User: What chemical problem does this site on the DUF4440 domain-containing protein from Streptomyces pose for a helical minibinder?

Target: MGSLFDEDAMFVPGPGQEPVYGREGIKEALKPYLASPGTFEMGAASVHQNGDLAMVQVPWRITSEDGTLEGKSVEVMKRTSEGDWVYIIENPYGV

Starting binder: GISYEEFLEEALEEAAEIIREKYGLSEEDEEKLEEIIEYLYRNLPDSVRETFENLGDDEDLKIIFKVAIKGFVEIFFLIKVN

Predicted complex (target, then binder):
Amino acid sequence: MGSLFDEDAMFVPGPGQEPVYGREGIKEALKPYLASPGTFEMGAASVHQNGDLAMVQVPWRITSEDGTLEGKSVEVMKRTSEGDWVYIIENPYGV
Amino acid sequence: GISYEEFLEEALEEAAEIIREKYGLSEEDEEKLEEIIEYLYRNLPDSVRETFENLGDDEDLKIIFKVAIKGFVEIFFLIKVN
């Protein structure tokens, strides 16, 4: 599979915003980030596993001429039947 | 287990293959992808190495972290080509 996301993965765009689902919904939700030229950095991640589920938290920062956007994401992943791992939840602000 | 350098090389190459399969790159975008992979290999911060080292010998945690790195690379690529 060429995608890191489950086909029904949930994406939470920000605090108080409705989640979107599926790869097409995620593509639409990412467009504002793609229109903002800048640098994208990750910090020290925490990685936790409970059986076939995992939770990863990643501090991130986008720096552009308009300023800095930053947060600490929460990603939830599942192990597939093939033994690979895919995202089932992406929550850029962890809230 | 593998070294951090080997882990990072694997993560970046796997991400590149996913991107090539998913987006069907033009020659121009292929050149950008290669530049991004080289940049990331040289410039990922020490915190990424520290995260890897803190996972110890746990192979599942390393695979999970690699998925997170591959996701980062895909987003980084999309930001740079759009």
């Amino acid at each position: 599979m060429g995608s890191l996301f489950d086909e029904d993965a949930m994406f939470v765009p920000g605090p108080g915003q409705e989640p979107v689902y599926g790869r097409e919904g995620i593509k639409e939700a990412l467009k504002p980030y793609l229109a903002s030229p800048g640098t994208f950095e990750m910090g020290a991640a925490s990685v936790h596993q409970n059986g076939d589920l995992a939770m990863v938290q990643v501090p991130w920062r986008i720096t552009s001429e308009d300023g800095t956007l930053e947060g600490k994401s929460v990603e939830v992943m599942k192990r597939t039947s093939e033994g690979d791992w895919v995202y089932i939840i992406e929550n850029p602000y962890g809230v | 287990g593998i070294s951090y350098e080997e882990f990072l090389e694997e993560a970046l190459e796997e991400a590149a293959e996913i991107i090539r399969e998913k987006y069907g790159l033009s020659e121009e975008d292929e050149e950008k992808l290669e530049e991004i992979i080289e940049y990331l290999y040289r410039n990922l911060p020490d915190s990424v190495r520290e995260t890897f080292e803190n996972l110890g010998d746990d192979e599942d945690l390393k695979i999970i972290f690699k998925v997170a790195i591959k996701g980062f690379v895909e987003i980084f690529f999309l930001i740079k080509v759009n």

Model: The site spreads nonpolar side chains over strands, helices and loops, among polar groups and exposed backbone. A binder has to displace water from this uneven surface without stranding groups that need hydrogen bonds. All structures and binding outcomes here are computed, not measured. Each design is compared with the reference, the best one so far.

User: Is the binder mutation S47A affinity-enhancing, affinity-reducing or neutral?

Model: Affinity-enhancing in the prediction, so it becomes the reference. On binder helix 3, alanine touches the target's G43 and A44, as serine does. It probably helps by favoring the helix and removing a hydroxyl beside this small, nonpolar patch.

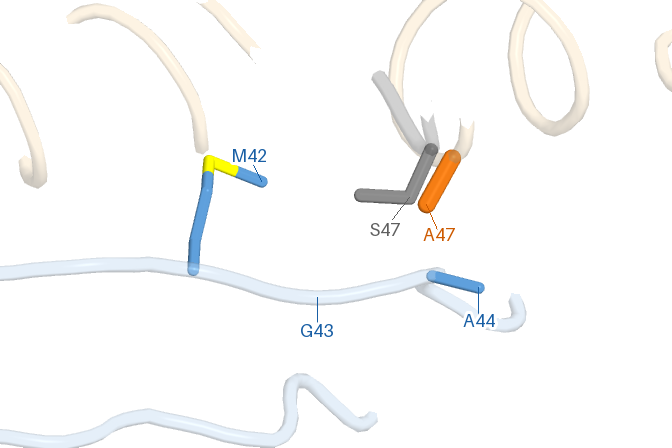
S47A beside target G43 and A44, with the old side chain gray, the new one orange and target residues blue. The close-ups each come from a single predicted structure, whose polar contacts are dashed; some don't hold up in repeat predictions, and the text doesn't count them.

User: Suppose F72L is added. Does the binder become poorer?

Model: Yes, poorer, the model predicts. From binder helix 4, phenylalanine spans the target's strand residues F40, E41 and M42. Leucine keeps only F40, apparently lacking the ring's reach.

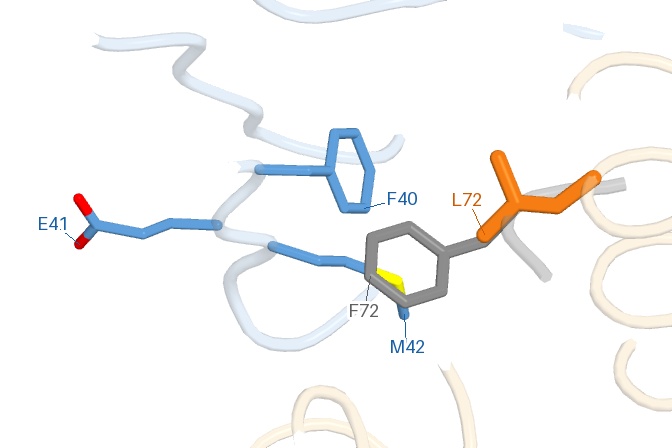
F72L with target F40, E41 and M42.

User: Does F72E retain, exceed or fall short of the reference's binding?

Model: It is predicted to fall far short. The model cannot place this design reliably. A carboxylate probably suits neither the target's greasy F40 and M42 nor its acidic E41.

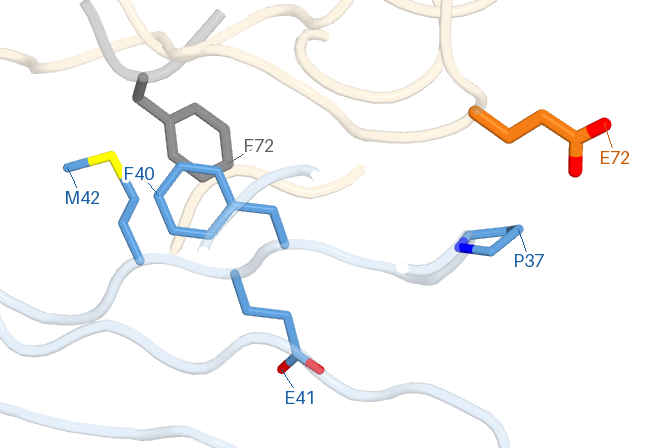
F72E overlaid on the reference pose, near target F40, E41 and M42.

User: Should A47Y be considered a downgrade?

Model: Yes, a large predicted downgrade. Tyrosine still touches target G43 and A44, but elsewhere the binder's F72 loses target E41 and its I79 loses target F40. The bulky ring may shift how the binder sits.

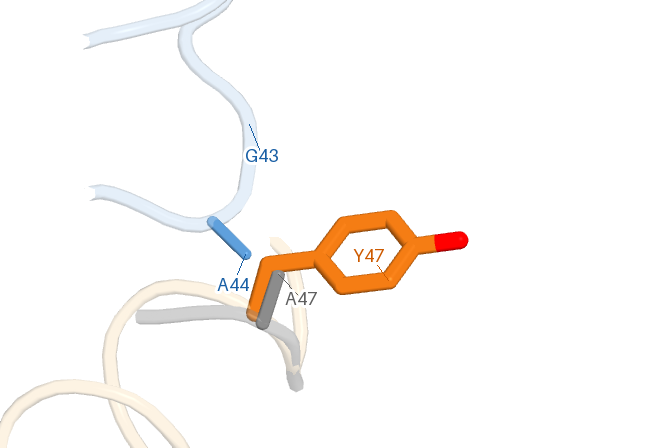
A47Y beside target G43 and A44.

User: How would you classify F65L?

Model: Strongly affinity-reducing, as modelled. The phenylalanine on binder helix 4 rests against target M42, A45 and V47. Leucine only grazes M42 and A45 and misses V47, suggesting that it underfills this space.

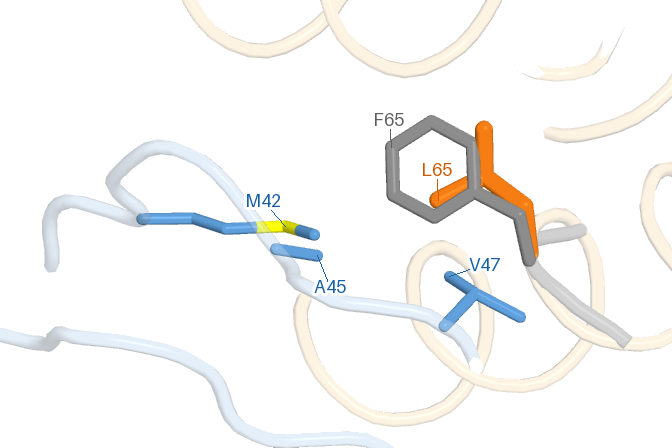
F65L with target M42, A45 and V47.

User: Would V48T make a poorer binder?

Model: Yes, a much poorer one is expected. Valine on binder helix 3 lies against target M42, which threonine hardly reaches. Their shapes are similar, so the likely cost is putting a hydroxyl where a methyl meets methionine.

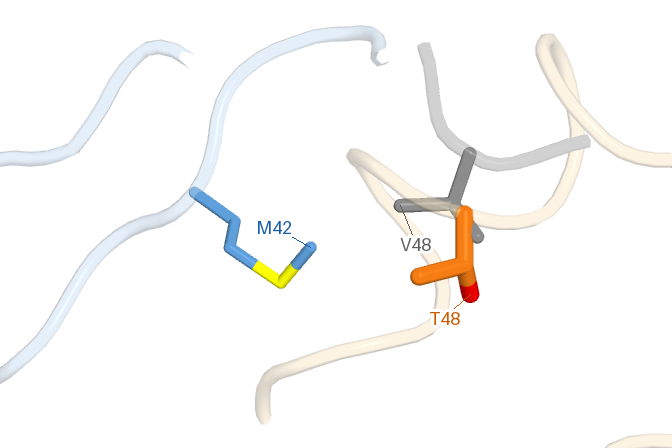
V48T beside target M42.

User: Where does K70L stand against the reference?

Model: Its predicted binding falls short. Both lysine and leucine on binder helix 4 contact target L4, while the binder's I75 loses target L30. The contacts give no clear cause.

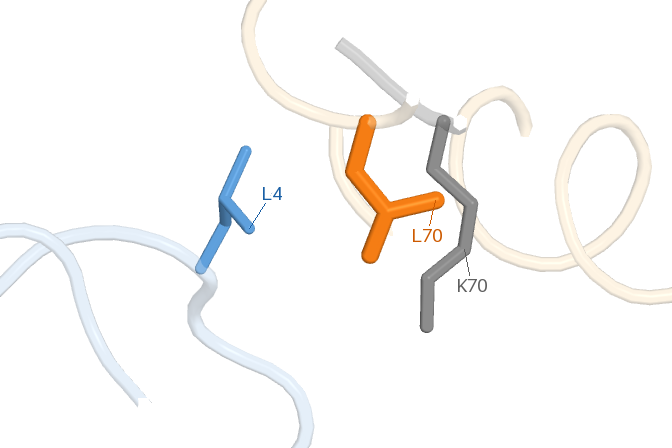
K70L beside target L4.

User: Is I64Y a downgrade?

Model: Yes, a severe one in the prediction. Isoleucine on binder helix 4 nestles among target V47, Q49, A54, M77 and W85. Tyrosine yields no trustworthy arrangement of the complex, probably because its ring cannot fit there.

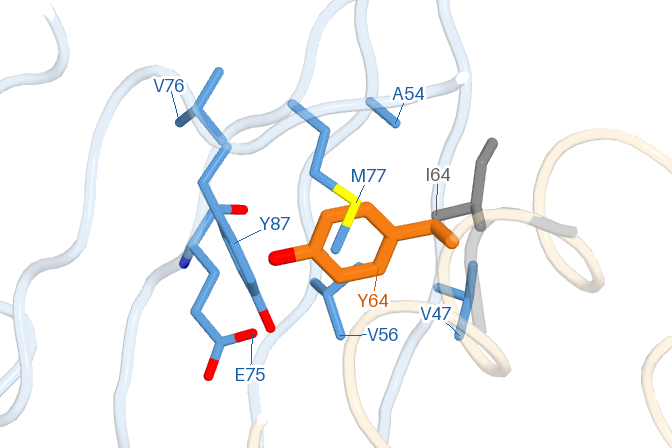
I64Y overlaid on the reference pose, near target V47, A54, V56 and M77.

User: Is F76H enhancing, reducing or neutral for affinity?

Model: Affinity-reducing, by the calculation. Phenylalanine on binder helix 4 leans on target F40, whereas histidine hydrogen-bonds to that residue's backbone. The new bond apparently does not repay the lost nonpolar contact.

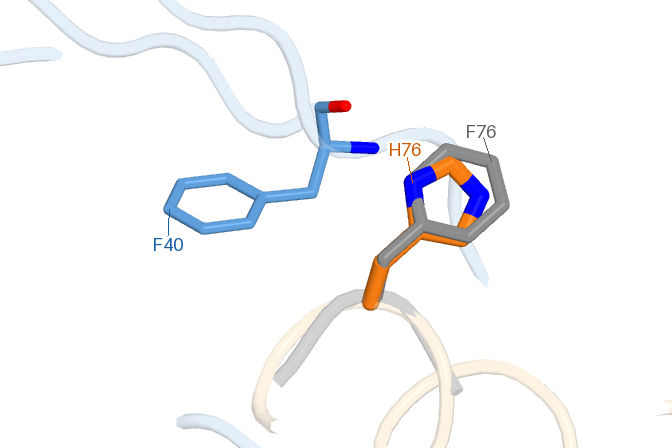
F76H beside target F40.

User: Suppose F65W is present. Is the binder poorer?

Model: Yes, it is predicted to be poorer. Tryptophan keeps target A45 and V47 and reaches V56, but gives up M42, and the binder's D60 loses target Q49. It costs less than leucine, suggesting that a ring suits this spot and phenylalanine's size fits better.

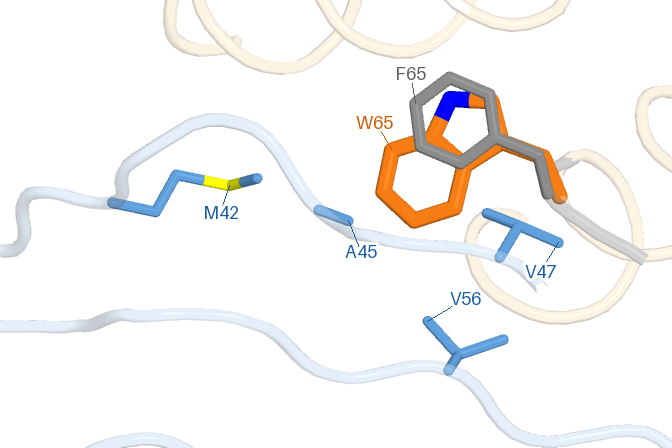
F65W with target M42, A45, V47 and V56.

User: Does I64A match the reference, beat it or fall short?

Model: It falls far short in the model, which finds no dependable pose. Alanine presumably leaves a hollow where isoleucine meets target V47, M77 and W85. Taken with tyrosine, this points to a narrow size requirement.

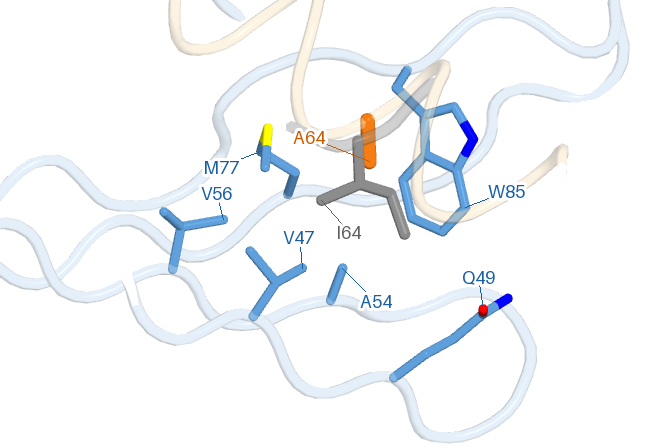
I64A overlaid on the reference pose, near target V47, M77 and W85.

User: Does V67I count as a downgrade?

Model: Yes, a large computed downgrade. On binder helix 4, isoleucine keeps valine's contacts with target M77, W85 and Y87 and adds a backbone hydrogen bond to Y87. However, the binder's I63 loses target W85, and D60 its hydrogen bond to target Q49. The extra carbon may nudge the helix aside.

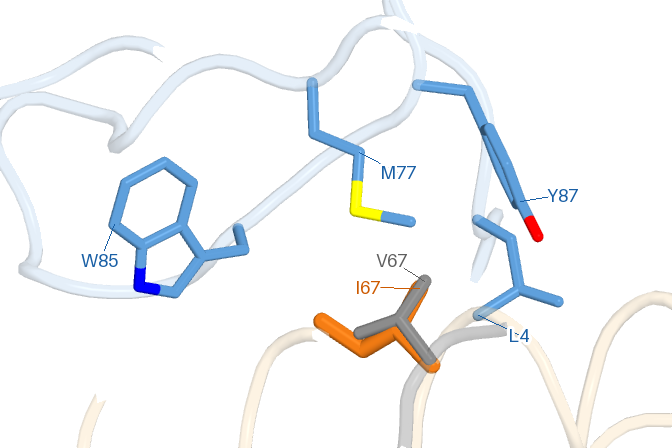
V67I with target M77, W85 and Y87.

User: Which class does F72M belong in?

Model: Affinity-reducing, the model says. Methionine keeps target F40 and M42 but not E41. Like leucine, it is tolerated better than glutamate, yet seems unable to replace the broad aromatic face.

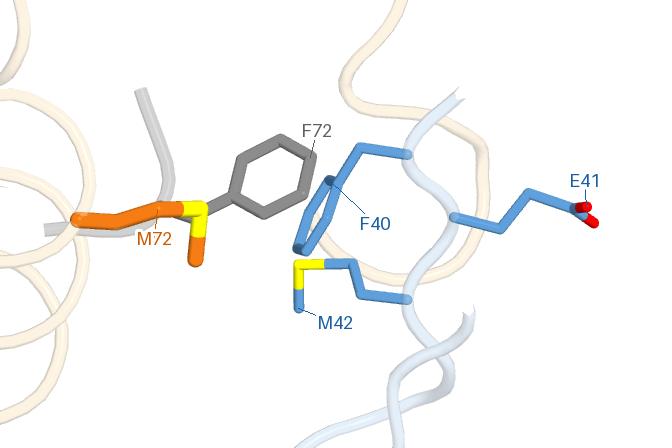
F72M with target F40, E41 and M42.

User: With I18W, would binding be poorer?

Model: Yes, far poorer, as predicted. Isoleucine on binder helix 1 touches target L4. Tryptophan adds target G2 and S3, with a hydrogen bond to the G2 backbone, but the binder's I63 and V67 lose target W85 and Y87, respectively. Accommodating the ring may unseat helix 4.

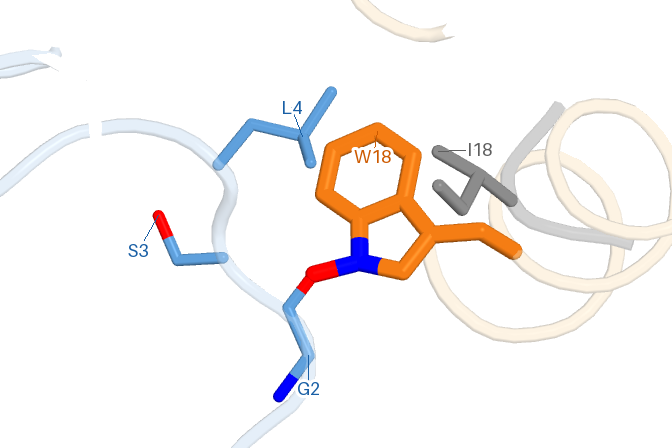
I18W with target G2, S3 and L4.

User: How does V67N compare with the reference?

Model: Its modelled binding falls far short. Asparagine touches target L4 and M77 and hydrogen-bonds to D84 and the W85 backbone, but loses valine's nonpolar contacts with W85 and Y87. Together with isoleucine, this suggests that both small size and nonpolar character matter.

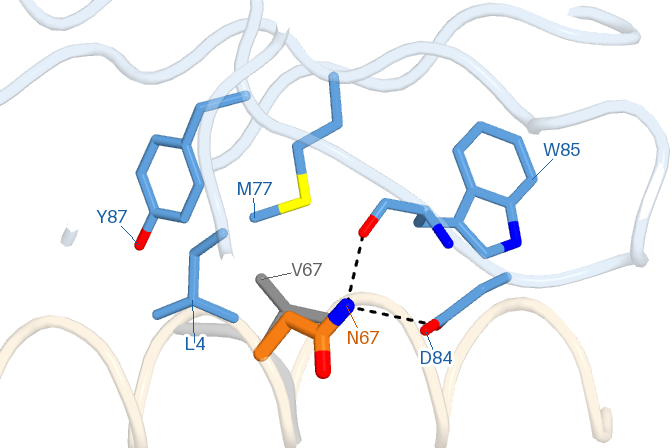
V67N with target L4, M77, D84, W85 and Y87.

User: Should we regard L61M as a downgrade?

Model: Yes, a predicted downgrade. Leucine and methionine on binder helix 4 both touch target V47, so the contacts do not explain it. Methionine's flexibility may cost more to restrain.

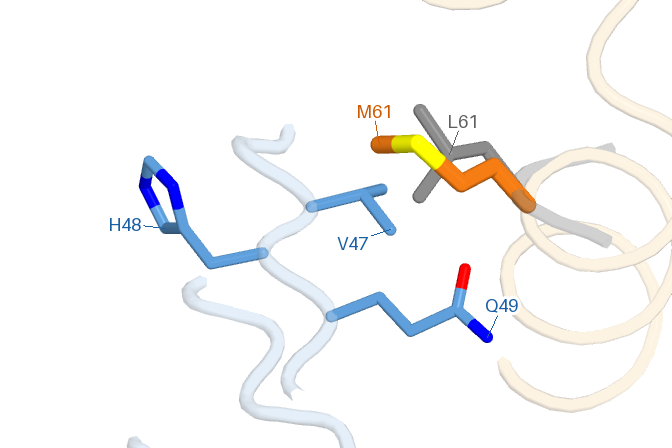
L61M near target V47, H48 and Q49.

User: How would you classify I75M?

Model: Affinity-enhancing in the prediction, so it becomes the reference. Isoleucine on binder helix 4 contacts target L30 and F40. Methionine keeps both and extends to Y33 and L34 on the target's helix, probably because its unbranched chain reaches farther. Nearby, the binder's I79 gains a backbone hydrogen bond with target G38, while K80 loses its bond to that residue.

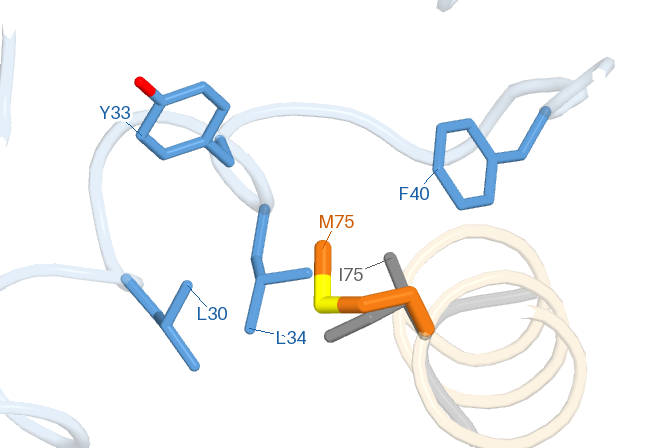
I75M with target L30, Y33, L34 and F40.

User: Which design is best overall?

Model: The one carrying S47A and I75M, which has a confidently modelled interface and is predicted to bind far better than the start.

Final binder: GISYEEFLEEALEEAAEIIREKYGLSEEDEEKLEEIIEYLYRNLPDAVRETFENLGDDEDLKIIFKVAIKGFVEMFFLIKVN

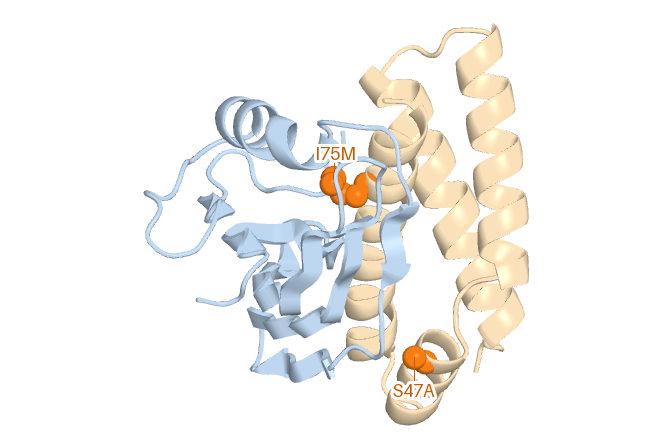
The final complex, with the target pale blue, the binder pale orange and the S47A and I75M side chains as orange spheres.

User: What does this target want from a binder?

Model: The predictions favor closely fitted nonpolar side chains, mostly on binder helix 4. They prefer a mid-sized I64 and a compact V67 against target M77 and W85, phenylalanines at binder positions 65, 72 and 76 along the target's F40 to V47 stretch, and a long, flexible M75 reaching target Y33 and L34. On helix 3, they favor a small A47 and a nonpolar V48. The binder's I18, L61 and K70 also fare better than their replacements. Its D60 forms a salt bridge with target R79, though no mutation tests that directly.

The predictions argue against extra bulk at binder positions 18, 47, 64 and 67, shrinking 64, removing the rings at 65 and 72, and placing polar groups at 48, 67, 72 or 76, even where they add a hydrogen bond.